Target, hydrogenase maturation factor HypA from Deferribacterales: MHEVGIAQNILDIAVESALNNKAEIINKIHVKIGRLAAVENDALLFAFDALKEGTIAANALLKIEDIPIKGRCTDCKHEDFYDEMFFSCKKCGSYKVELLTGEELNITEIEVD

Starting nanobody (VHH): DVQLVESGGGLVQPGGSLRLSCAASGRTISTYTMGWFRQAPGKAREFVVAITRSGSTFDAVSLEGRFTISRDNAKNTVYLQINSLRPEDTAVYYCASGLIEYDPDGYKSSTIDYWGQGTLVTVSS

Computed backbone of the complex, before any changes:
Amino acid sequence: MHEVGIAQNILDIAVESALNNKAEIINKIHVKIGRLAAVENDALLFAFDALKEGTIAANALLKIEDIPIKGRCTDCKHEDFYDEMFFSCKKCGSYKVELLTGEELNITEIEVD
Amino acid sequence: DVQLVESGGGLVQPGGSLRLSCAASGRTISTYTMGWFRQAPGKAREFVVAITRSGSTFDAVSLEGRFTISRDNAKNTVYLQINSLRPEDTAVYYCASGLIEYDPDGYKSSTIDYWGQGTLVTVSS
């Protein structure tokens, strides 16, 4: 399932980054996950906890910041938050809405010893 | 007191199928992520498959979809269906439960905090 693959990628990136900075232990990994990233947080967290054994992240916590969907209408410039992927501007009804946030899937911080 | 009790292990032939059960007490399984792990002799314990609170399932990519988790909330029981059994599937199979926590900064994190004692599956050669 794609959450397991994502968890493995996060782990690999974090371990590589920590080793490149000569760290020996990872304590926390902070990630941003947008609502449009199609990632179930519970699945990602569980998979990470299962995969981290035997690595320098074995005692690390994966911390998720949920990022909402924010859009800007290119016709009327109105910015708003949306609950779902297919939407139109809440002010003018235009379908020309540019996504500002909601597709994030990236590590933002790695805390090491 | 939380207890997870696995059952259903035994000797099976290659290519066969087996269904394992994990009866939970002290924790309502529908409100936790529940998973199956296995440990072959001389090897580290490895992740097999899990089911989230919402009912979504995810498995280890290397297992080629041969392992299916399901649950019966009325019986507070999680199941593992193992198909197309191979000798390398010989292992002790463990049920596990994950707790979702918020830390002081408001972030979500998870910990696998309860494990069963295991049930042995042996695939004949």

The site spans a HypA helix carrying Asp42, Leu45, Phe46 and Asp49, the nearby loop residue Glu40, and a strand around Lys63. The nanobody surrounds target Phe46 with Thr33, Phe37, Phe47, Ala50, Phe58 and Ile112. Its CDR2 makes polar contacts with Glu40 and Asp42, while CDR3 reaches the strand. Numbering is sequential along each chain, with no antibody scheme applied.

All structures and binding outcomes here are predictions from modeling, not measurements. Each step mutates the incumbent, meaning the best design so far.

## Step 1: position 58

As far as predicted binding goes, Phe58 to Tyr is detrimental. In the incumbent, Phe58 rests against target Val4, Ala43, Phe46 and Ala47, all nonpolar. The variant cannot be placed reliably, so the cause is an inference: the added hydroxyl may lack room or a hydrogen-bonding partner.

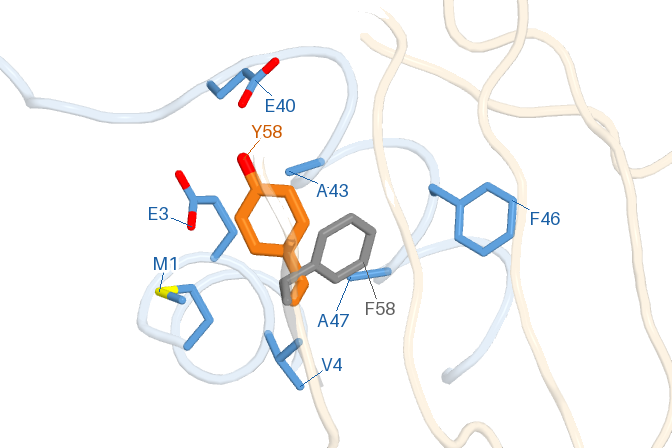
Phe58 to Tyr, overlaid on the earlier pose near Val4 and Phe46, with the old side chain gray, the new one orange and target residues blue. Dashes in these pictures mark polar contacts in a single prediction; the text counts only contacts that most of the models share.

## Step 2: positions 56 and 58

The model suggests that Ser56 to Asn with Phe58 to Trp leaves affinity far lower than before. Ser56 normally hydrogen-bonds to target Glu40, and no convincing binding geometry emerges for the variant. Asn could misplace that bond or Trp could crowd the nonpolar patch, but the pairing hides which matters.

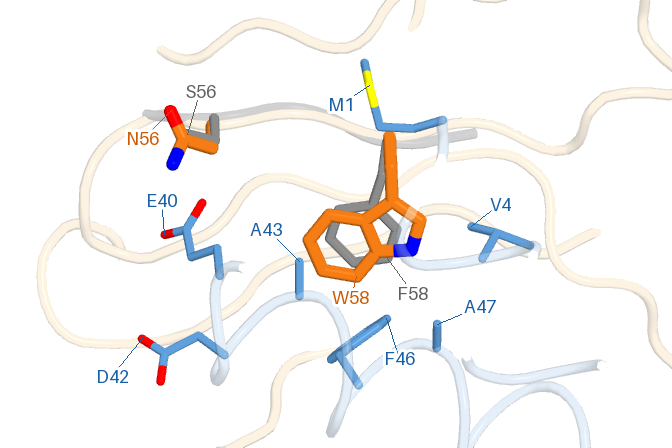
Phe58 to Trp and Ser56 to Asn, overlaid on the earlier pose near target Glu40 and Phe46.

## Step 3: position 58

Here's the takeaway for Phe58 to Ser: predicted binding deteriorates sharply. The model cannot settle on a complex. Swapping a ring for a small polar group probably leaves target Val4, Ala43, Phe46 and Ala47 poorly covered.

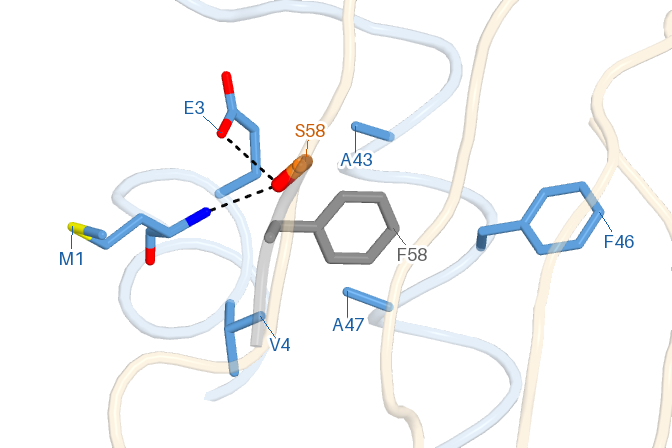
Phe58 to Ser, with target Val4, Ala43, Phe46 and Ala47.

## Step 4: position 112

The Ile112 to Arg variant underperforms the incumbent in predicted binding. Ile112 lies against target Phe46 and Asp49, and its backbone hydrogen-bonds to Asp49. Arg could in principle pair with that acid, but the variant's placement is uncertain. Compact hydrophobic packing may matter more here than charge complementarity.

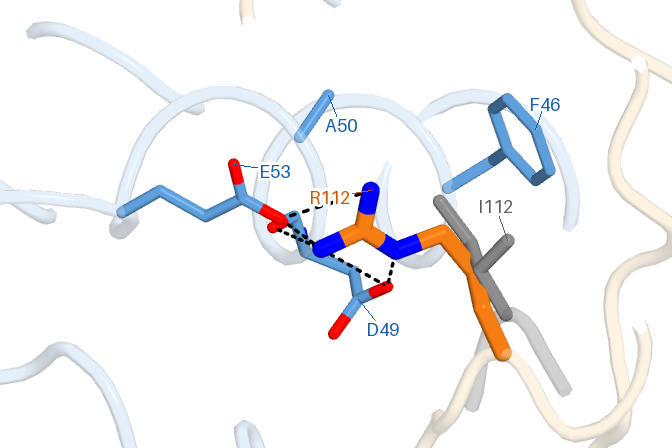
Ile112 to Arg, beside target Phe46 and Asp49.

## Step 5: positions 35, 52 and 56

For modeled binding, combining Gly35 to Ala, Thr52 to Ala and Ser56 to Phe is detrimental. Gly35 only grazes target Phe46, whereas Thr52 and Ser56 both hydrogen-bond to Glu40. Removing two hydroxyls from that carboxylate is a plausible cause, though there is no dependable structure to check and no mutation is isolated.

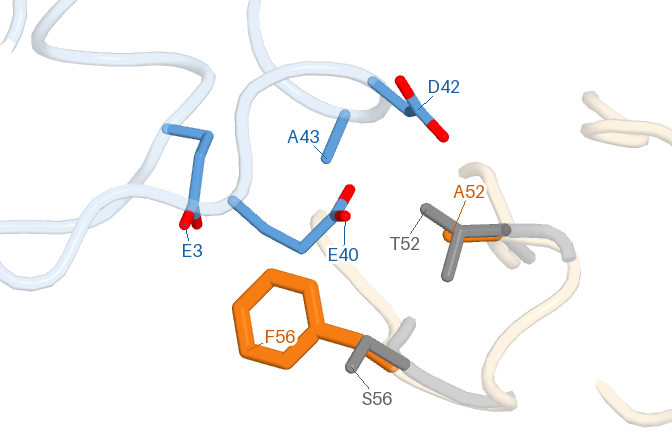
Thr52 to Ala and Ser56 to Phe, near target Glu40, Asp42 and Ala43.

## Step 6: positions 52, 107 and 109

Thr52 to Ile, Tyr107 to Trp and Ser109 to Gly together leave predicted affinity much lower. Ile cannot supply Thr52's hydrogen bond to target Glu40. Trp enlarges a side chain already against Lys63, Ile64 and Glu65, and Gly may loosen CDR3 where Ser109 skims Leu45 and Leu62. With the complex unresolved, any of these could contribute.

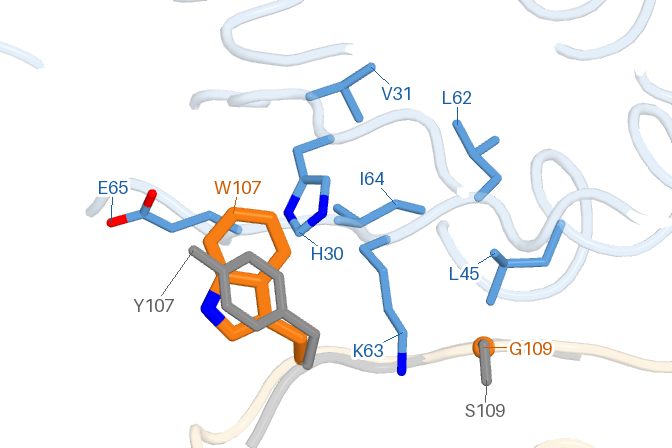
Tyr107 to Trp and Ser109 to Gly, near target Leu45 and Leu62 through Glu65.

## Step 7: position 58

The takeaway for Phe58 to Glu is that computed binding deteriorates badly. No trustworthy pose results. Burying a carboxylate against the target's nonpolar patch would mean stripping its water with little in return, and nearby target acids may add repulsion.

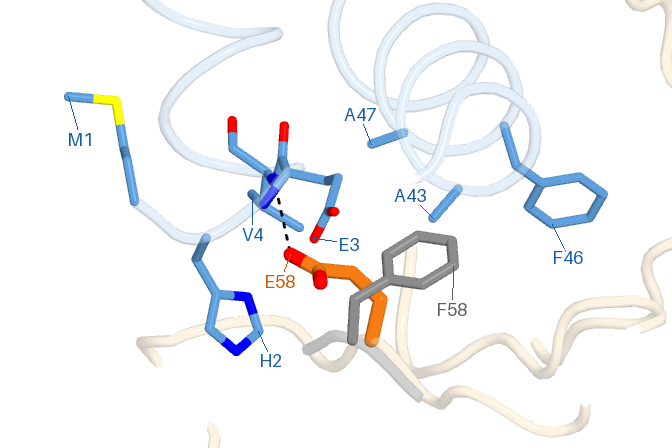
Phe58 to Glu, with target Glu3, Val4, Phe46 and Ala47.

## Step 8: positions 52, 56 and 58

The variant with Thr52 to Ile, Ser56 to Thr and Phe58 to Met is predicted to bind less well than the incumbent. Thr56 keeps a hydroxyl, but Ile52 has none for target Glu40, and Met58 replaces a flat ring with a flexible chain. These conservative-looking swaps yield no firm placement, and their effects cannot be separated.

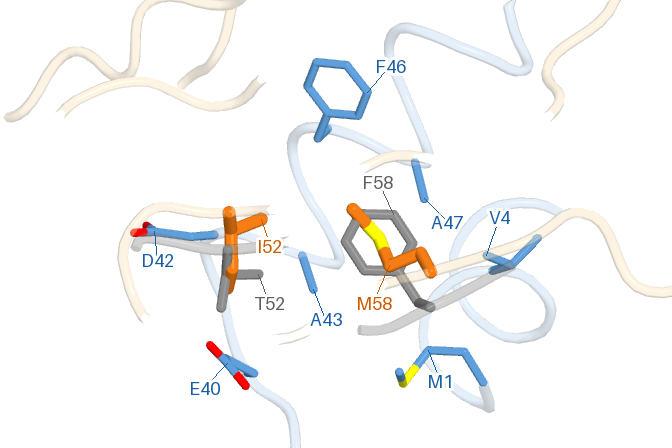
Phe58 to Met and Thr52 to Ile, near target Glu40, Ala43 and Phe46.

## Step 9: positions 54 and 103

Where predicted binding is concerned, Ser54 to Leu plus Asp103 to Asn is highly detrimental. Leu removes the hydroxyl that bonds to target Glu40, and Asn removes the charge behind the salt bridge to Lys63. Either loss could explain why the model no longer places the nanobody with confidence.

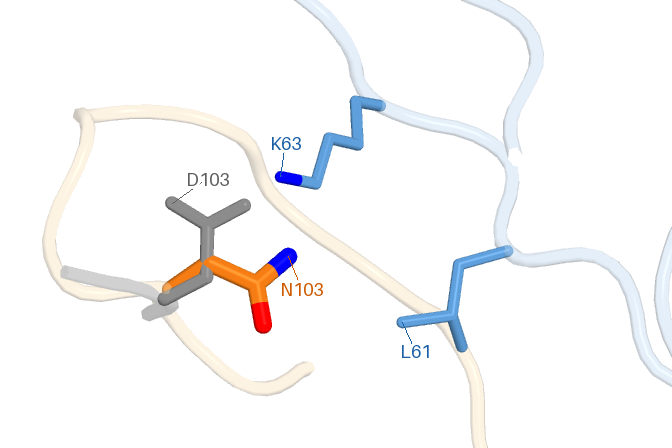
Asp103 to Asn, overlaid on the earlier pose beside target Leu61 and Lys63.

## Step 10: position 108

The model suggests that Lys108 to Phe leaves affinity far below the incumbent's. Lys108 makes a backbone-to-backbone hydrogen bond with target Ile64, which Phe could also make, so that contact doesn't explain the result. The variant's pose is unreliable, but a rigid ring may fit poorly between the target's helix and strand.

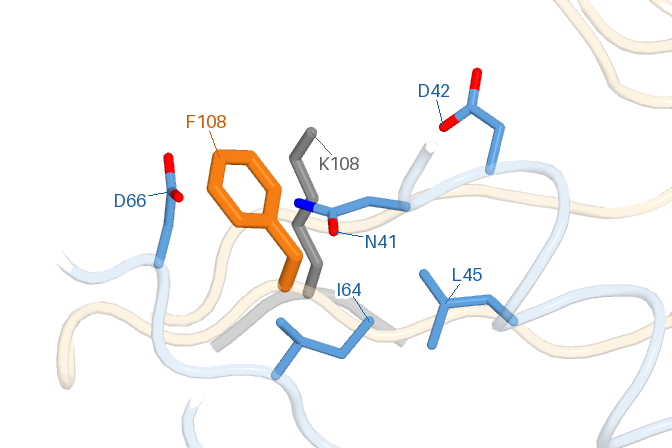
Lys108 to Phe, among target Asn41, Leu45, Ile64 and Asp66.

## Step 11: positions 59 and 107

For Asp59 to Ile with Tyr107 to Trp, the takeaway is that predicted binding deteriorates. Asp59 only brushes target Met1 and Val4, while Tyr107 lies along the strand. The model offers no clear complex. Trp107 now appears in two losing variants, which casts suspicion on its bulk, though it always comes with other mutations.

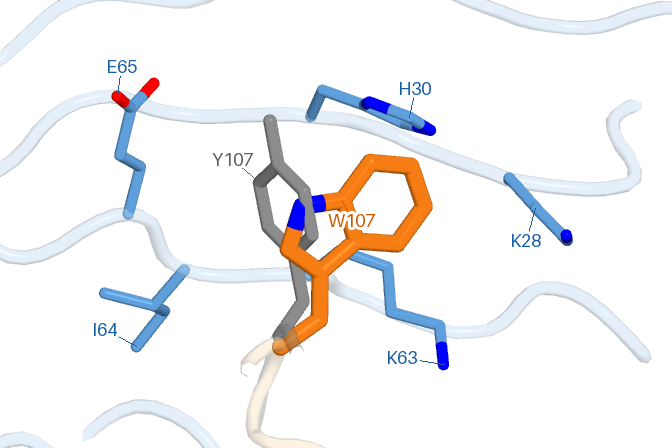
Tyr107 to Trp, near target His30, Lys63, Ile64 and Glu65.

## Step 12: positions 98 and 107

The variant with Gly98 to Ala and Tyr107 to Leu outperforms the incumbent in predicted binding. Ala98's methyl turns a marginal contact with target Phe46 into real packing. Leu107 keeps the contacts with Lys63, Ile64 and Glu65 and adds His30. Binder Lys108 also picks up packing on Leu45 and a salt bridge to Asp42.

A snugger CDR3 is a reasonable reading, with the credit undivided. Both mutations carry forward.

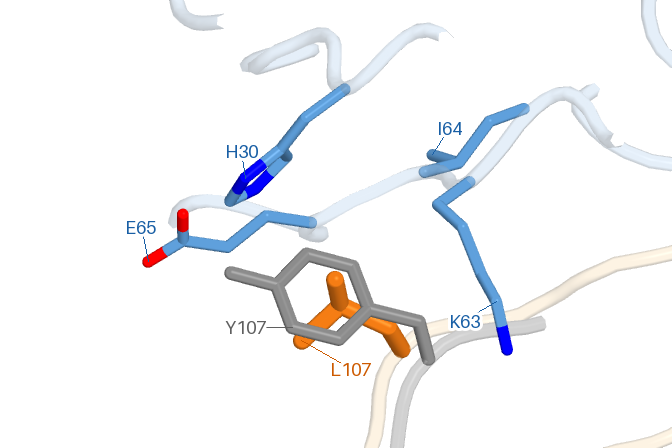
Tyr107 to Leu, with target His30, Lys63, Ile64 and Glu65.

## Step 13: positions 100, 102 and 109

As far as modeled binding goes, the combination of Ile100 to Val, Tyr102 to Arg and Ser109 to Tyr is strongly beneficial. Val100 retains target Asp42 and adds Leu45. Arg102 forms a salt bridge with Asp66, where Tyr102 had no consistent partner. Tyr109 extends the existing Leu61 contact to Lys63, whose long aliphatic stem suits a ring.

Binder Lys108 loses its recent Asp42 and Leu45 contacts, apparently an affordable price. All three mutations enter the incumbent, their individual shares unknown.

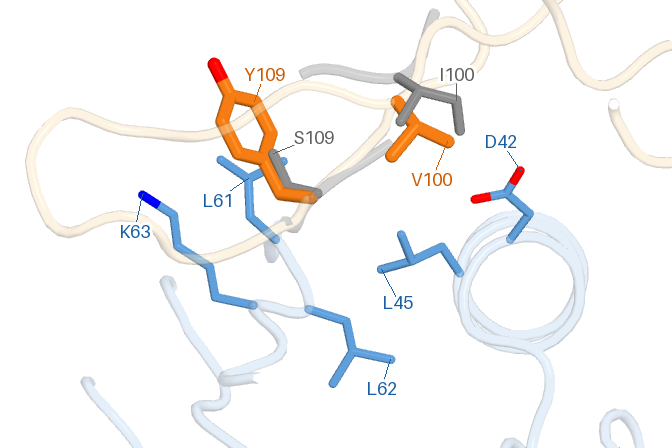
Ser109 to Tyr and Ile100 to Val, near target Asp42, Leu45, Leu61 and Lys63.

## Step 14: positions 102 and 109

The model suggests that Arg102 to Gln with Tyr109 to Arg leaves affinity far lower. Neutral Gln102 loses the salt bridge to target Asp66 and finds no lasting replacement. Arg109 still touches Lys63, but brings like charges together and gives up Leu61. Binder Val100 also loses Asp42 and Leu45, so the damage seems to spread along the loop.

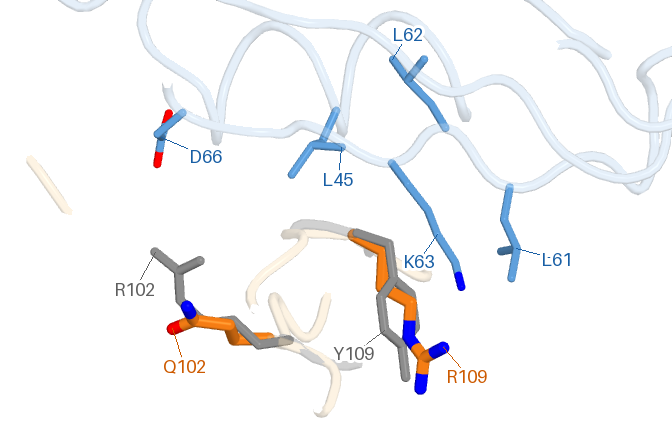
Tyr109 to Arg and Arg102 to Gln, near target Leu61, Lys63 and Asp66.

## Step 15: position 112

Here's the takeaway for Ile112 to Pro: predicted binding weakens. Pro still touches target Asp49, but loses both the Phe46 packing and the backbone hydrogen bond, consistent with its lack of an amide hydrogen. Since Arg also fares worse, this position probably needs a suitable hydrophobic side chain as well as a backbone donor.

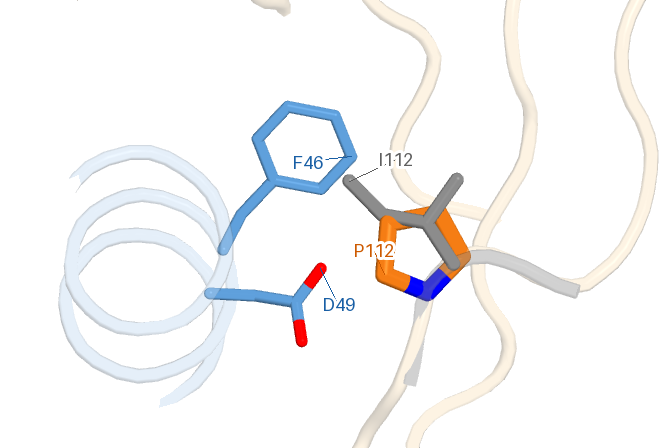
Ile112 to Pro, beside target Phe46 and Asp49.

## Step 16: position 110

The Ser110 to Arg variant falls far short of the incumbent in computed binding. Ser110 sits against target Leu45, and the variant has no well-defined bound position. A long, charged side chain may simply not fit where a small one tucks in.

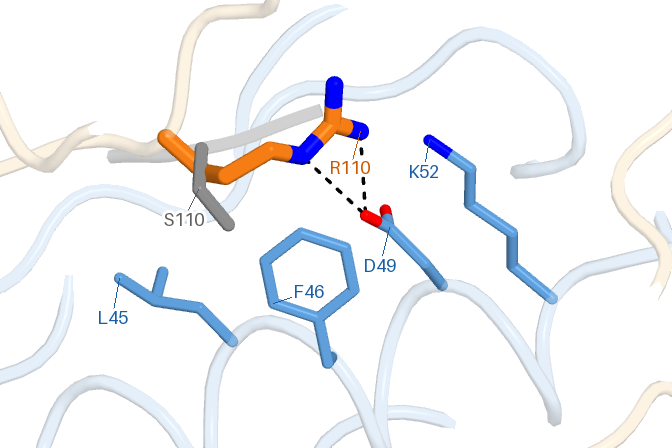
Ser110 to Arg, near target Leu45, Phe46, Asp49 and Lys52.

## Step 17: position 108

In terms of predicted binding, Lys108 to Leu is beneficial. Leu keeps the backbone bond to target Ile64 and gains packing on Asn41. It gives up the salt bridge that Lys108 makes with Asp66 in the incumbent, though binder Arg102 still pairs with that acid.

Given Phe's poor showing, shape probably matters more than hydrophobicity alone, although Phe was tried in the starting loop. Leu108 is kept.

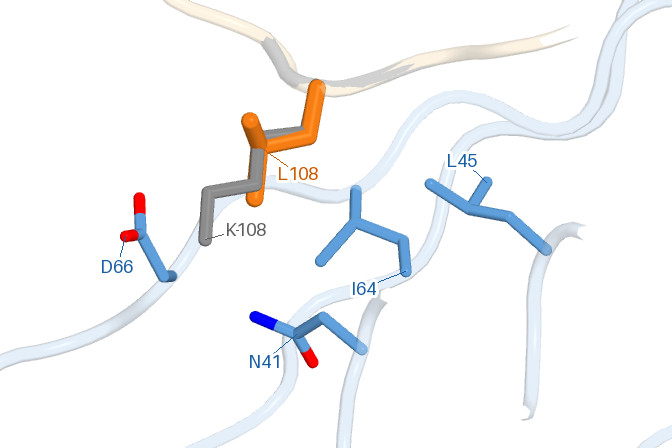
Lys108 to Leu, among target Asn41, Leu45, Ile64 and Asp66.

## The best design and what the target wants

The step 17 variant is the overall best, with a confidently modeled interface and far better predicted binding than the start. It carries Gly98 to Ala, Ile100 to Val, Tyr102 to Arg, Tyr107 to Leu, Lys108 to Leu and Ser109 to Tyr, all in CDR3.

Final sequence: DVQLVESGGGLVQPGGSLRLSCAASGRTISTYTMGWFRQAPGKAREFVVAITRSGSTFDAVSLEGRFTISRDNAKNTVYLQINSLRPEDTAVYYCASALVERDPDGLLYSTIDYWGQGTLVTVSS

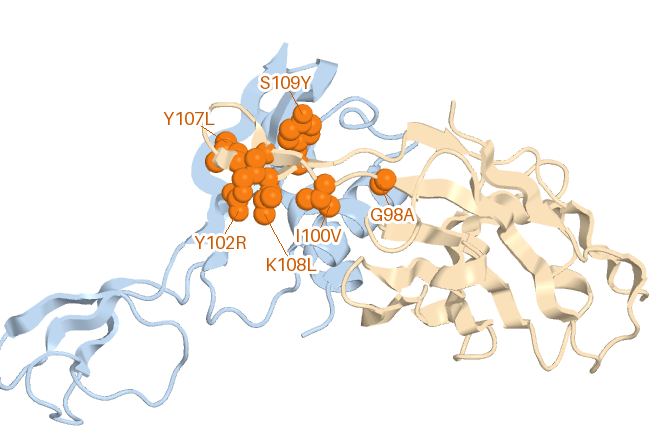
The whole final complex, with the target pale blue, the binder pale orange and the mutated side chains as orange spheres.

The predictions favor close, largely nonpolar packing around target Phe46, with Phe at binder position 58, Ile at 112 and Ala at 98, alongside the untested Phe37 and Phe47. They also favor keeping the hydroxyls of binder Thr52, Ser54 and Ser56 on target Glu40, although these were only changed in combinations.

Elsewhere, the preferred design pairs binder Arg53 with target Asp42, Arg102 with Asp66 and Asp103 with Lys63. Binder Leu107 and Tyr109 cover the strand, Leu108 bonds to it through the backbone, and compact Val100 and Ser110 meet target Leu45.

The models argue against replacing binder Phe58, putting Phe at 108, or putting Arg at 110 or 112. Pro at 112 is also best avoided, as are, on less direct evidence, Trp at 107 and a positive charge at 109 beside target Lys63.